# Editing a nanobody against 4a-hydroxytetrahydrobiopterin dehydratase

The target is 4a-hydroxytetrahydrobiopterin dehydratase from Aliicoccus persicus.

Target sequence: MSVMEQVKKLEDKDWVLKNDDLIVKKFTFENHLDGANFAKKVSVYAEAVIHHPEIRIGYKEVTVGWRTYSEDGLTEKDVAGAKATDRLFKVMF

Starting nanobody, numbered sequentially along the chain: QVQLQESGGGLVQAGGSLRLSCAASGSIDNIGFTGWYRQAPGKEREQVAGIFDTGATRYADSVKGRFTISRDNDTVYLQMNSLKPEDTAVYYCAAVVFTRSSGAAFFEYWGQGTQVTVSS

Every structure and binding change here is a computational prediction, not a lab measurement.

1. How would you rate Phe33 to Asn, Phe52 to Asn and Phe98 to Thr as edits to the starting nanobody, our template? Prediction: harmful, most likely. These phenylalanines sit one in each binding loop. Phe33 in CDR1 rests on the target's Val49, Phe52 in CDR2 covers its Val49, Lys77 and Ala80, and Phe98 in CDR3 meets its Tyr45, Ala84, Arg87 and Leu88. The variant has no reliable modelled pose. Small polar side chains probably cover this largely nonpolar surface poorly, though no single edit can be blamed.

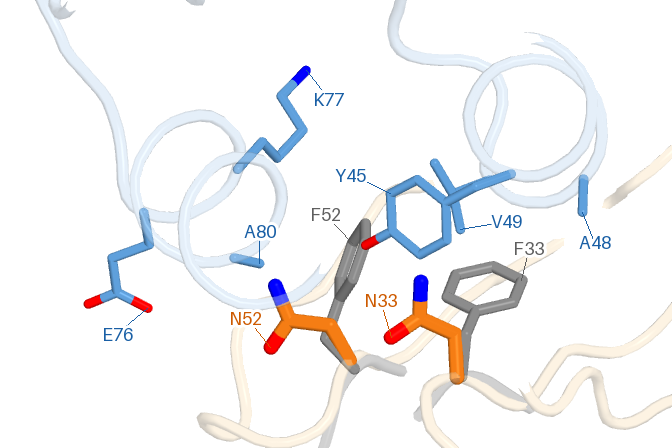
Phe52 to Asn and Phe33 to Asn on the template's pose, with old side chains gray, new ones orange, and target residues, including Val49, Lys77 and Ala80, blue. Here and below, any dashes link polar atoms that lie close in one sampled model; the text goes by what most predictions agree on, which may be fewer bonds.

2. What verdict would you give Asn30 to Pro and Val96 to Thr for binding the target? Prediction: neutral; binding is about flat. Position 30 in CDR1 only grazes the target's Arg87, before and after. In CDR3, Val96 brushes the target's Tyr45 and Ala48, while threonine brushes only Ala48, which also gains a contact with the binder's Phe106. Both edited positions seem peripheral, and the template stays as it is.

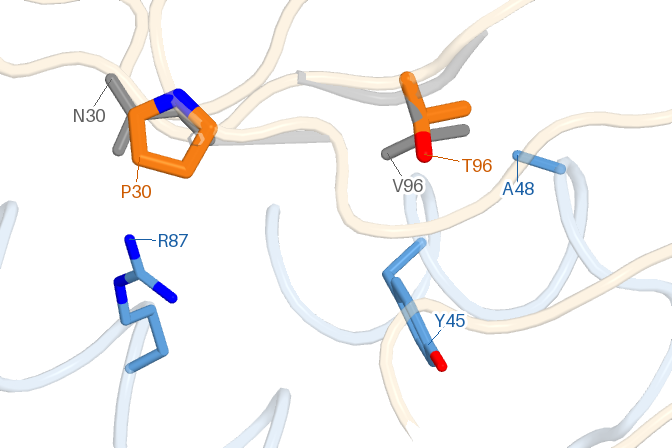
Val96 to Thr and Asn30 to Pro, with the target's Tyr45, Ala48 and Arg87.

3. Does the variant with Phe52 to Leu and Arg100 to Asn show enhanced affinity over the template? Prediction: no, diminished. Phe52 lies against the target's Val49, Lys77 and Ala80, whereas Arg100 in CDR3 only skims its Lys90 and Val91. The new contacts cannot be placed with confidence. Leucine is hydrophobic but lacks the broad ring, which makes it the likelier cause, although the two edits are not separated.

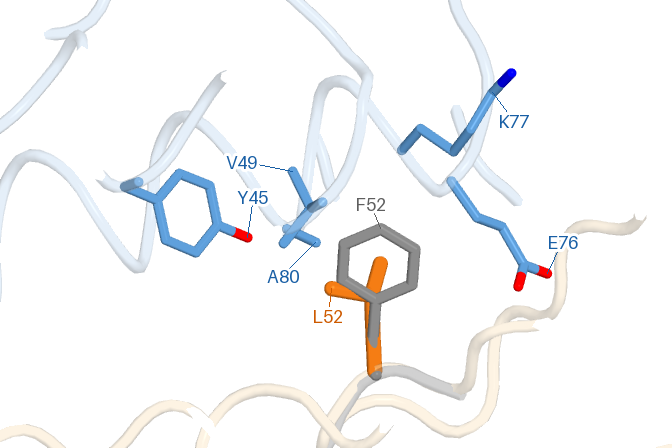
Phe52 to Leu, overlaid on the template's pose near the target's Val49, Lys77 and Ala80.

4. How do Ala56 to Gly, Phe98 to Leu and Arg100 to Glu rate as a change to binding? Prediction: beneficial, most likely, and all three enter the template. Leu98 keeps the packing against the target's Tyr45, Ala84 and Arg87, gives up Leu88, and adds a hydrogen bond from its own backbone to Arg87. Glu100 lightly touches the target's Arg87 and Val91, and its negative charge may suit that basic neighbourhood.

In CDR2, Gly56 eases off the target's Glu76, while the binder's Thr54 gains a hydrogen bond to that residue's backbone and packs against both it and Val79. The binder loses the salt bridge from Asp53 to target Arg87 and the contact from Ala105 to target Met92. The net gain belongs to the edits as a group.

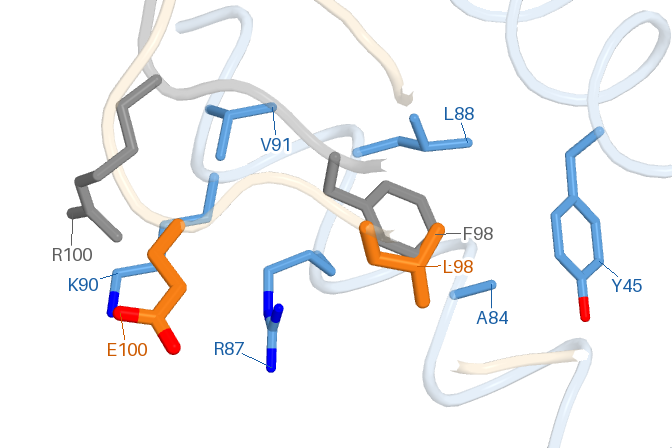
Phe98 to Leu and Arg100 to Glu, with the target's Tyr45, Ala84, Arg87, Leu88, Lys90 and Val91.

5. What is your verdict on Phe33 to Arg, Thr99 to Asp and Ser101 to Tyr? Prediction: unfavourable; binding goes down sharply. In the template, Thr99 and Ser101 of CDR3 hardly reach the target around Val91, while Phe33 sits on its Val49. No dependable pose emerges for the variant. Putting a charged arginine against a valine is a plausible problem, but the other two edits may contribute.

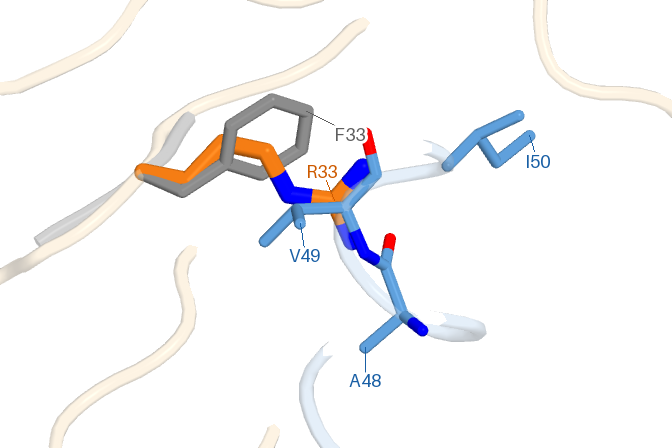
Phe33 to Arg, laid onto the template's pose beside the target's Ala48, Val49 and Ile50.

6. Does the Thr54 to Lys variant have higher affinity than the template? Prediction: no, greatly diminished. Thr54 fits against the target's Glu76, Val79 and Ala80 and hydrogen bonds to the Glu76 backbone. A lysine near a glutamate might look attractive, yet the model finds no convincing placement for this variant. The site probably needs a compact residue that can both pack and hydrogen bond close to the helix, and lysine is long and flexible.

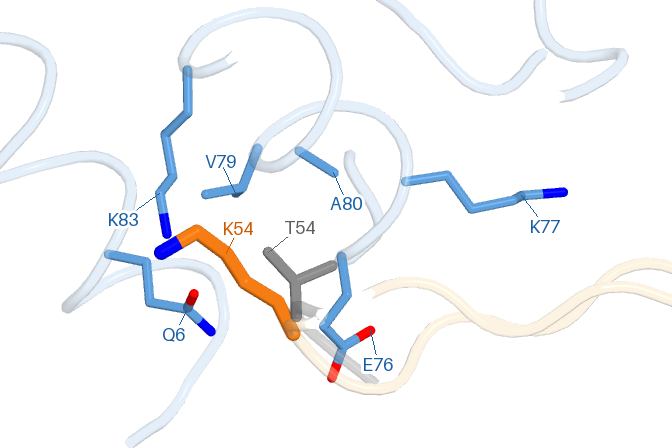
Thr54 to Lys on the template's pose, among the target's Glu76, Val79, Ala80 and Lys83.

7. How would you rate Leu98 to Ser, Ser101 to Pro and Ala104 to Ser, all in CDR3? Prediction: harmful, most likely. Leu98 nestles against the target's Tyr45, Ala84 and Arg87, while the other two residues merely brush its Val91. The variant's own contacts are uncertain. Serine would leave much of the leucine's space unfilled, and proline could also distort the loop.

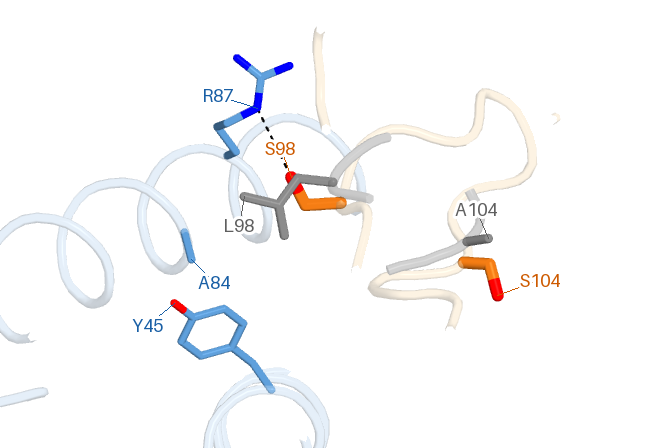
Leu98 to Ser and Ala104 to Ser, with the target's Tyr45, Ala84 and Arg87.

8. What verdict would you give Gly56 to Ala, Thr57 to Met and Phe106 to Tyr? Prediction: unfavourable; binding falls a long way. Gly56 and Thr57 in CDR2 make only glancing contact around the target's Lys77, but Phe106 in CDR3 presses on its Val44, Tyr45 and Ala48. The variant cannot be positioned reliably. Tyrosine's hydroxyl may be costly to bury there, or the larger CDR2 residues may crowd their loop, although the starting design accommodates Ala56.

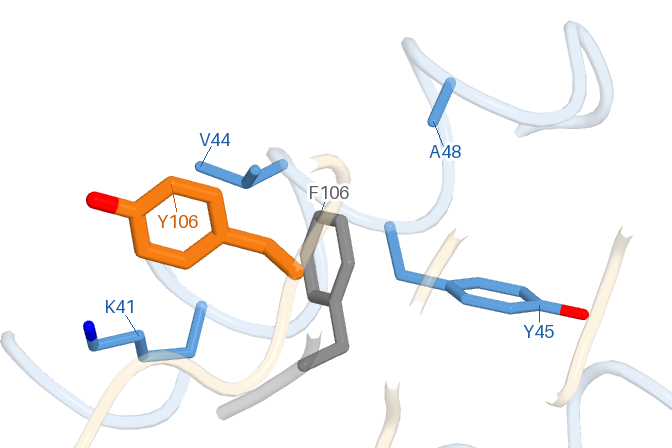
Phe106 to Tyr, with the target's Lys41, Val44, Tyr45 and Ala48.

9. Do Leu98 to Asp, Ser101 to Gly and Ala105 to Asn enhance affinity over the template? Prediction: no, it is much diminished. Before the edits, Leu98 covers the target's Tyr45, Ala84 and Arg87, Ala105 in the same loop leans on its Lys41, and Ser101 grazes its Val91. Afterwards there is no trustworthy pose. Aspartate could in principle pair with the target's Arg87, but burying a charge in place of leucine probably costs more than it returns. The other edits may share the blame.

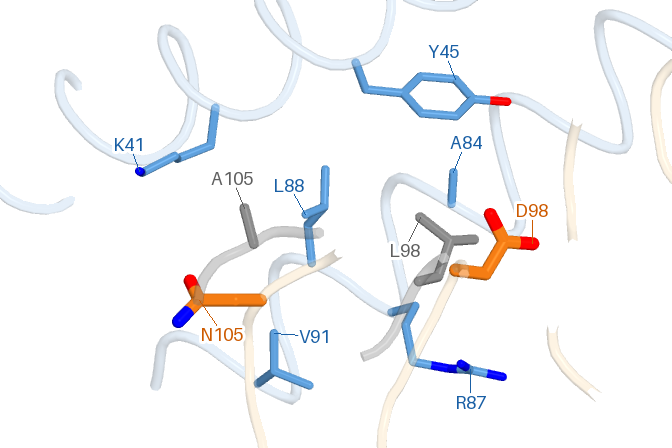
Leu98 to Asp and Ala105 to Asn, overlaid on the template's pose with the target's Lys41, Tyr45, Ala84 and Arg87.

10. How does Glu100 to Lys rate as an edit on its own? Prediction: very harmful, most likely. Glu100 has only faint contact with the target's Arg87 and Val91, and the variant's pose is unresolved, so contacts do not explain the size of the drop. Repulsion from the target's Arg87 and Lys90 is a reasonable guess. However, the starting design forms a modelled interface with arginine here, so the cost of a positive charge may depend on the surrounding residues.

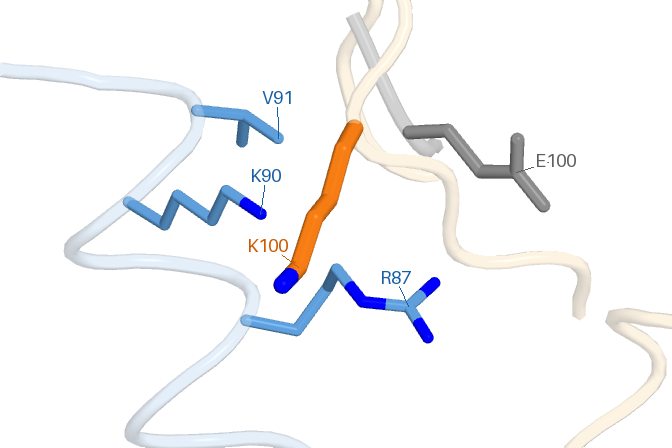
Glu100 to Lys on the template's pose, near the target's Arg87, Lys90 and Val91.

11. What is your verdict on Phe52 to Thr with Thr99 to Ser? Prediction: unfavourable; binding drops steeply. Thr99 scarcely meets the target's Arg87 and Val91, whereas Phe52 spans its Val49, Lys77 and Ala80. The new contacts are too uncertain to read, but threonine seems too small to cover that patch. This agrees with the asparagine and leucine variants at position 52, though each of them also carries other edits.

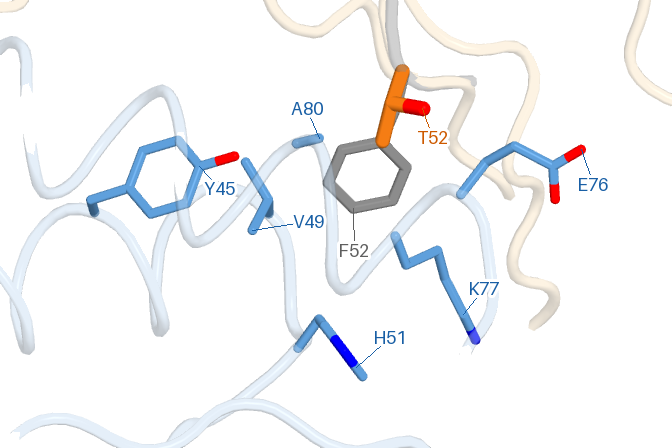
Phe52 to Thr, laid onto the template's pose by the target's Val49, Lys77 and Ala80.

12. Does the Phe33 to Gly variant show enhanced affinity over the template? Prediction: no, severely diminished. Glycine removes the side chain that rests on the target's Val49, and the model no longer settles on a pose. Because this edit comes alone, it shows that position 33 matters in its own right, presumably through packing and perhaps also by steadying CDR1.

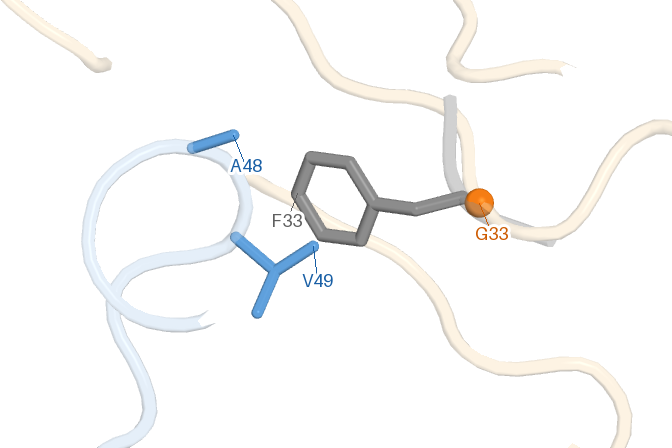
Phe33 to Gly on the template's pose, with the target's Ala48 and Val49.

13. How would you rate Glu108 to Arg? Prediction: beneficial, most likely, and it joins the template. Near the end of CDR3, glutamate only just reaches the target's Ala48, while arginine packs against it. The binder's Phe106 shifts from the target's Val44 and Ala48 to its Ala84 and Leu88, and the binder's Ala105 leaves target Lys41. No new salt bridge appears despite the charge reversal, so the gain may come from arginine's longer reach and the repacked loop.

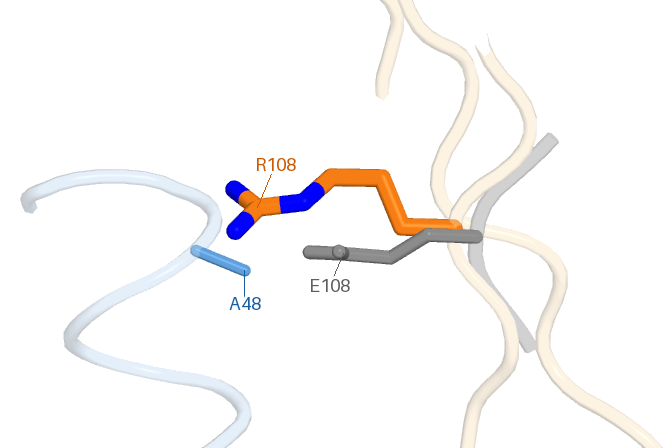
Glu108 to Arg beside the target's Ala48.

14. What verdict would you give Gly32 to Ala and Ser101 to Asn? Prediction: favourable; binding goes up substantially, and both edits are carried forward. In CDR1, Ala32 brushes the target's Tyr45 where glycine has no steady contact, while Asn101 loses serine's light touch on target Val91. Elsewhere, the binder's Leu98 gains the target's Leu88, and Phe106 moves back from the target's Ala84 and Leu88 to its Val44 and Ala48. These small changes do not account for so large a gain. Alanine may stiffen the loop beside Phe33, but neither edit is tested alone.

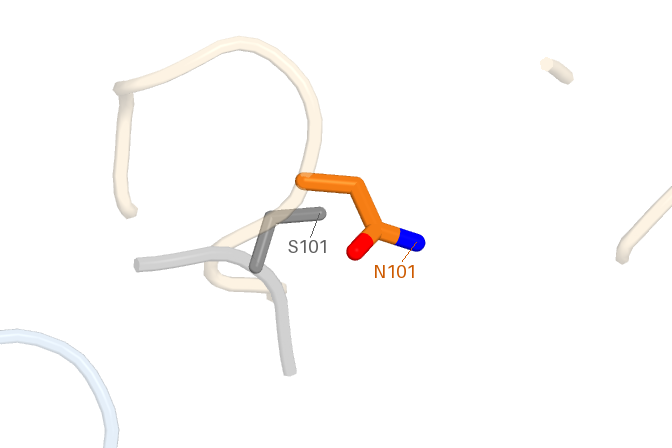
Ser101 to Asn, with no target residue close enough to be drawn.

15. Does Phe106 to Leu raise affinity over the template? Prediction: no, comparable, so the template keeps phenylalanine. Leucine holds on to the target's Val44 and Tyr45 but not Ala48, and the binder's Leu98 loses its packing against target Tyr45. A smaller hydrophobic side chain seems to do enough here, so the aromatic ring appears dispensable.

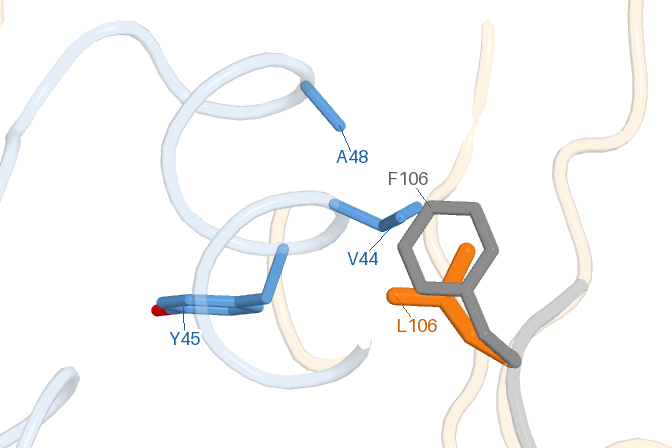
Phe106 to Leu, with the target's Val44, Tyr45 and Ala48.

16. How does Phe33 to His rate as a change to binding? Prediction: harmful, most likely. Histidine still lies against the target's Val49, although the binder's Leu98 loses touch with target Leu88. A ring seems to preserve the pose in a way glycine does not, but this smaller, more polar one is probably a poorer partner for valine.

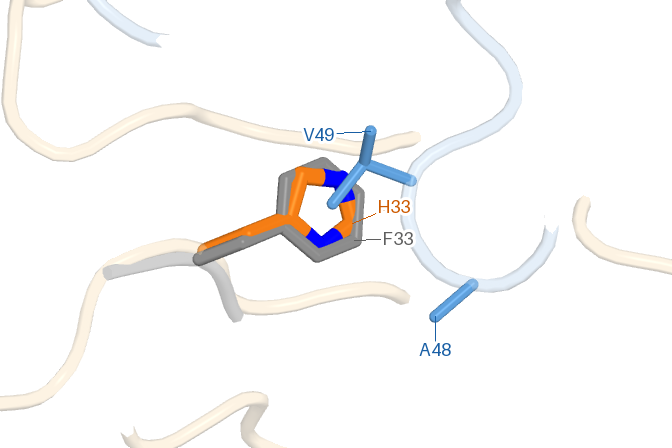
Phe33 to His, with the target's Ala48 and Val49.

The best design overall is variant 14, which carries Gly32 to Ala, Ala56 to Gly, Phe98 to Leu, Arg100 to Glu, Ser101 to Asn and Glu108 to Arg. It is predicted to bind far better than the starting nanobody, and its interface is modelled with confidence.

Final sequence: QVQLQESGGGLVQAGGSLRLSCAASGSIDNIAFTGWYRQAPGKEREQVAGIFDTGGTRYADSVKGRFTISRDNDTVYLQMNSLKPEDTAVYYCAAVVLTENSGAAFFRYWGQGTQVTVSS

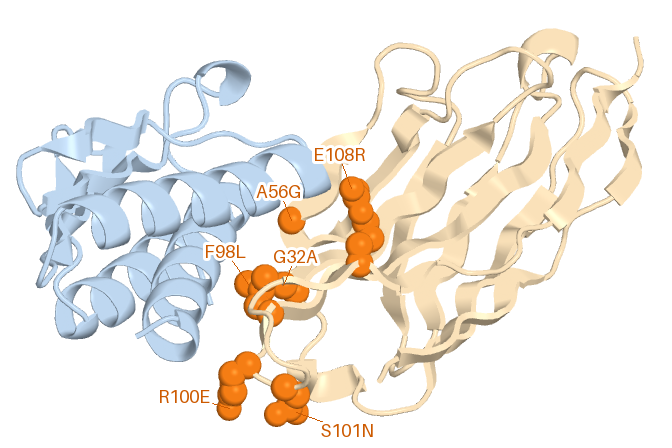
The whole final complex, with the target pale blue, the binder pale orange and the side chains that differ from the start as orange spheres.

So what does this target want from a binder? The predictions favour hydrophobic cover for its helices: Phe33 and Phe52 around the target's Val49, Leu98 against its Tyr45, Ala84, Arg87 and Leu88, and phenylalanine or leucine at position 106 against its Val44 and Tyr45.

Around that core, they favour compact Thr54 and Gly56, both hydrogen bonded to the target's Glu76, along with glutamate over lysine at position 100 and a long arginine at 108 reaching the target's Ala48. Ala32 and Asn101 are favoured as a pair, for unclear reasons. In the final model, the binder's Asp53 also forms a salt bridge with target Lys83, its Gln47 and Arg58 meet target Ile50, and Gln47 hydrogen bonds to the backbone of target Ala48, though no variant tests these three residues.

The predictions argue against small, polar or charged replacements at binder positions 33, 52 and 98, with only position 33 tested in isolation, and against lysine at 54 or 100. Leucine at 52 and tyrosine at 106 also deserve caution, since each looks conservative yet appears in a set of edits predicted to weaken binding.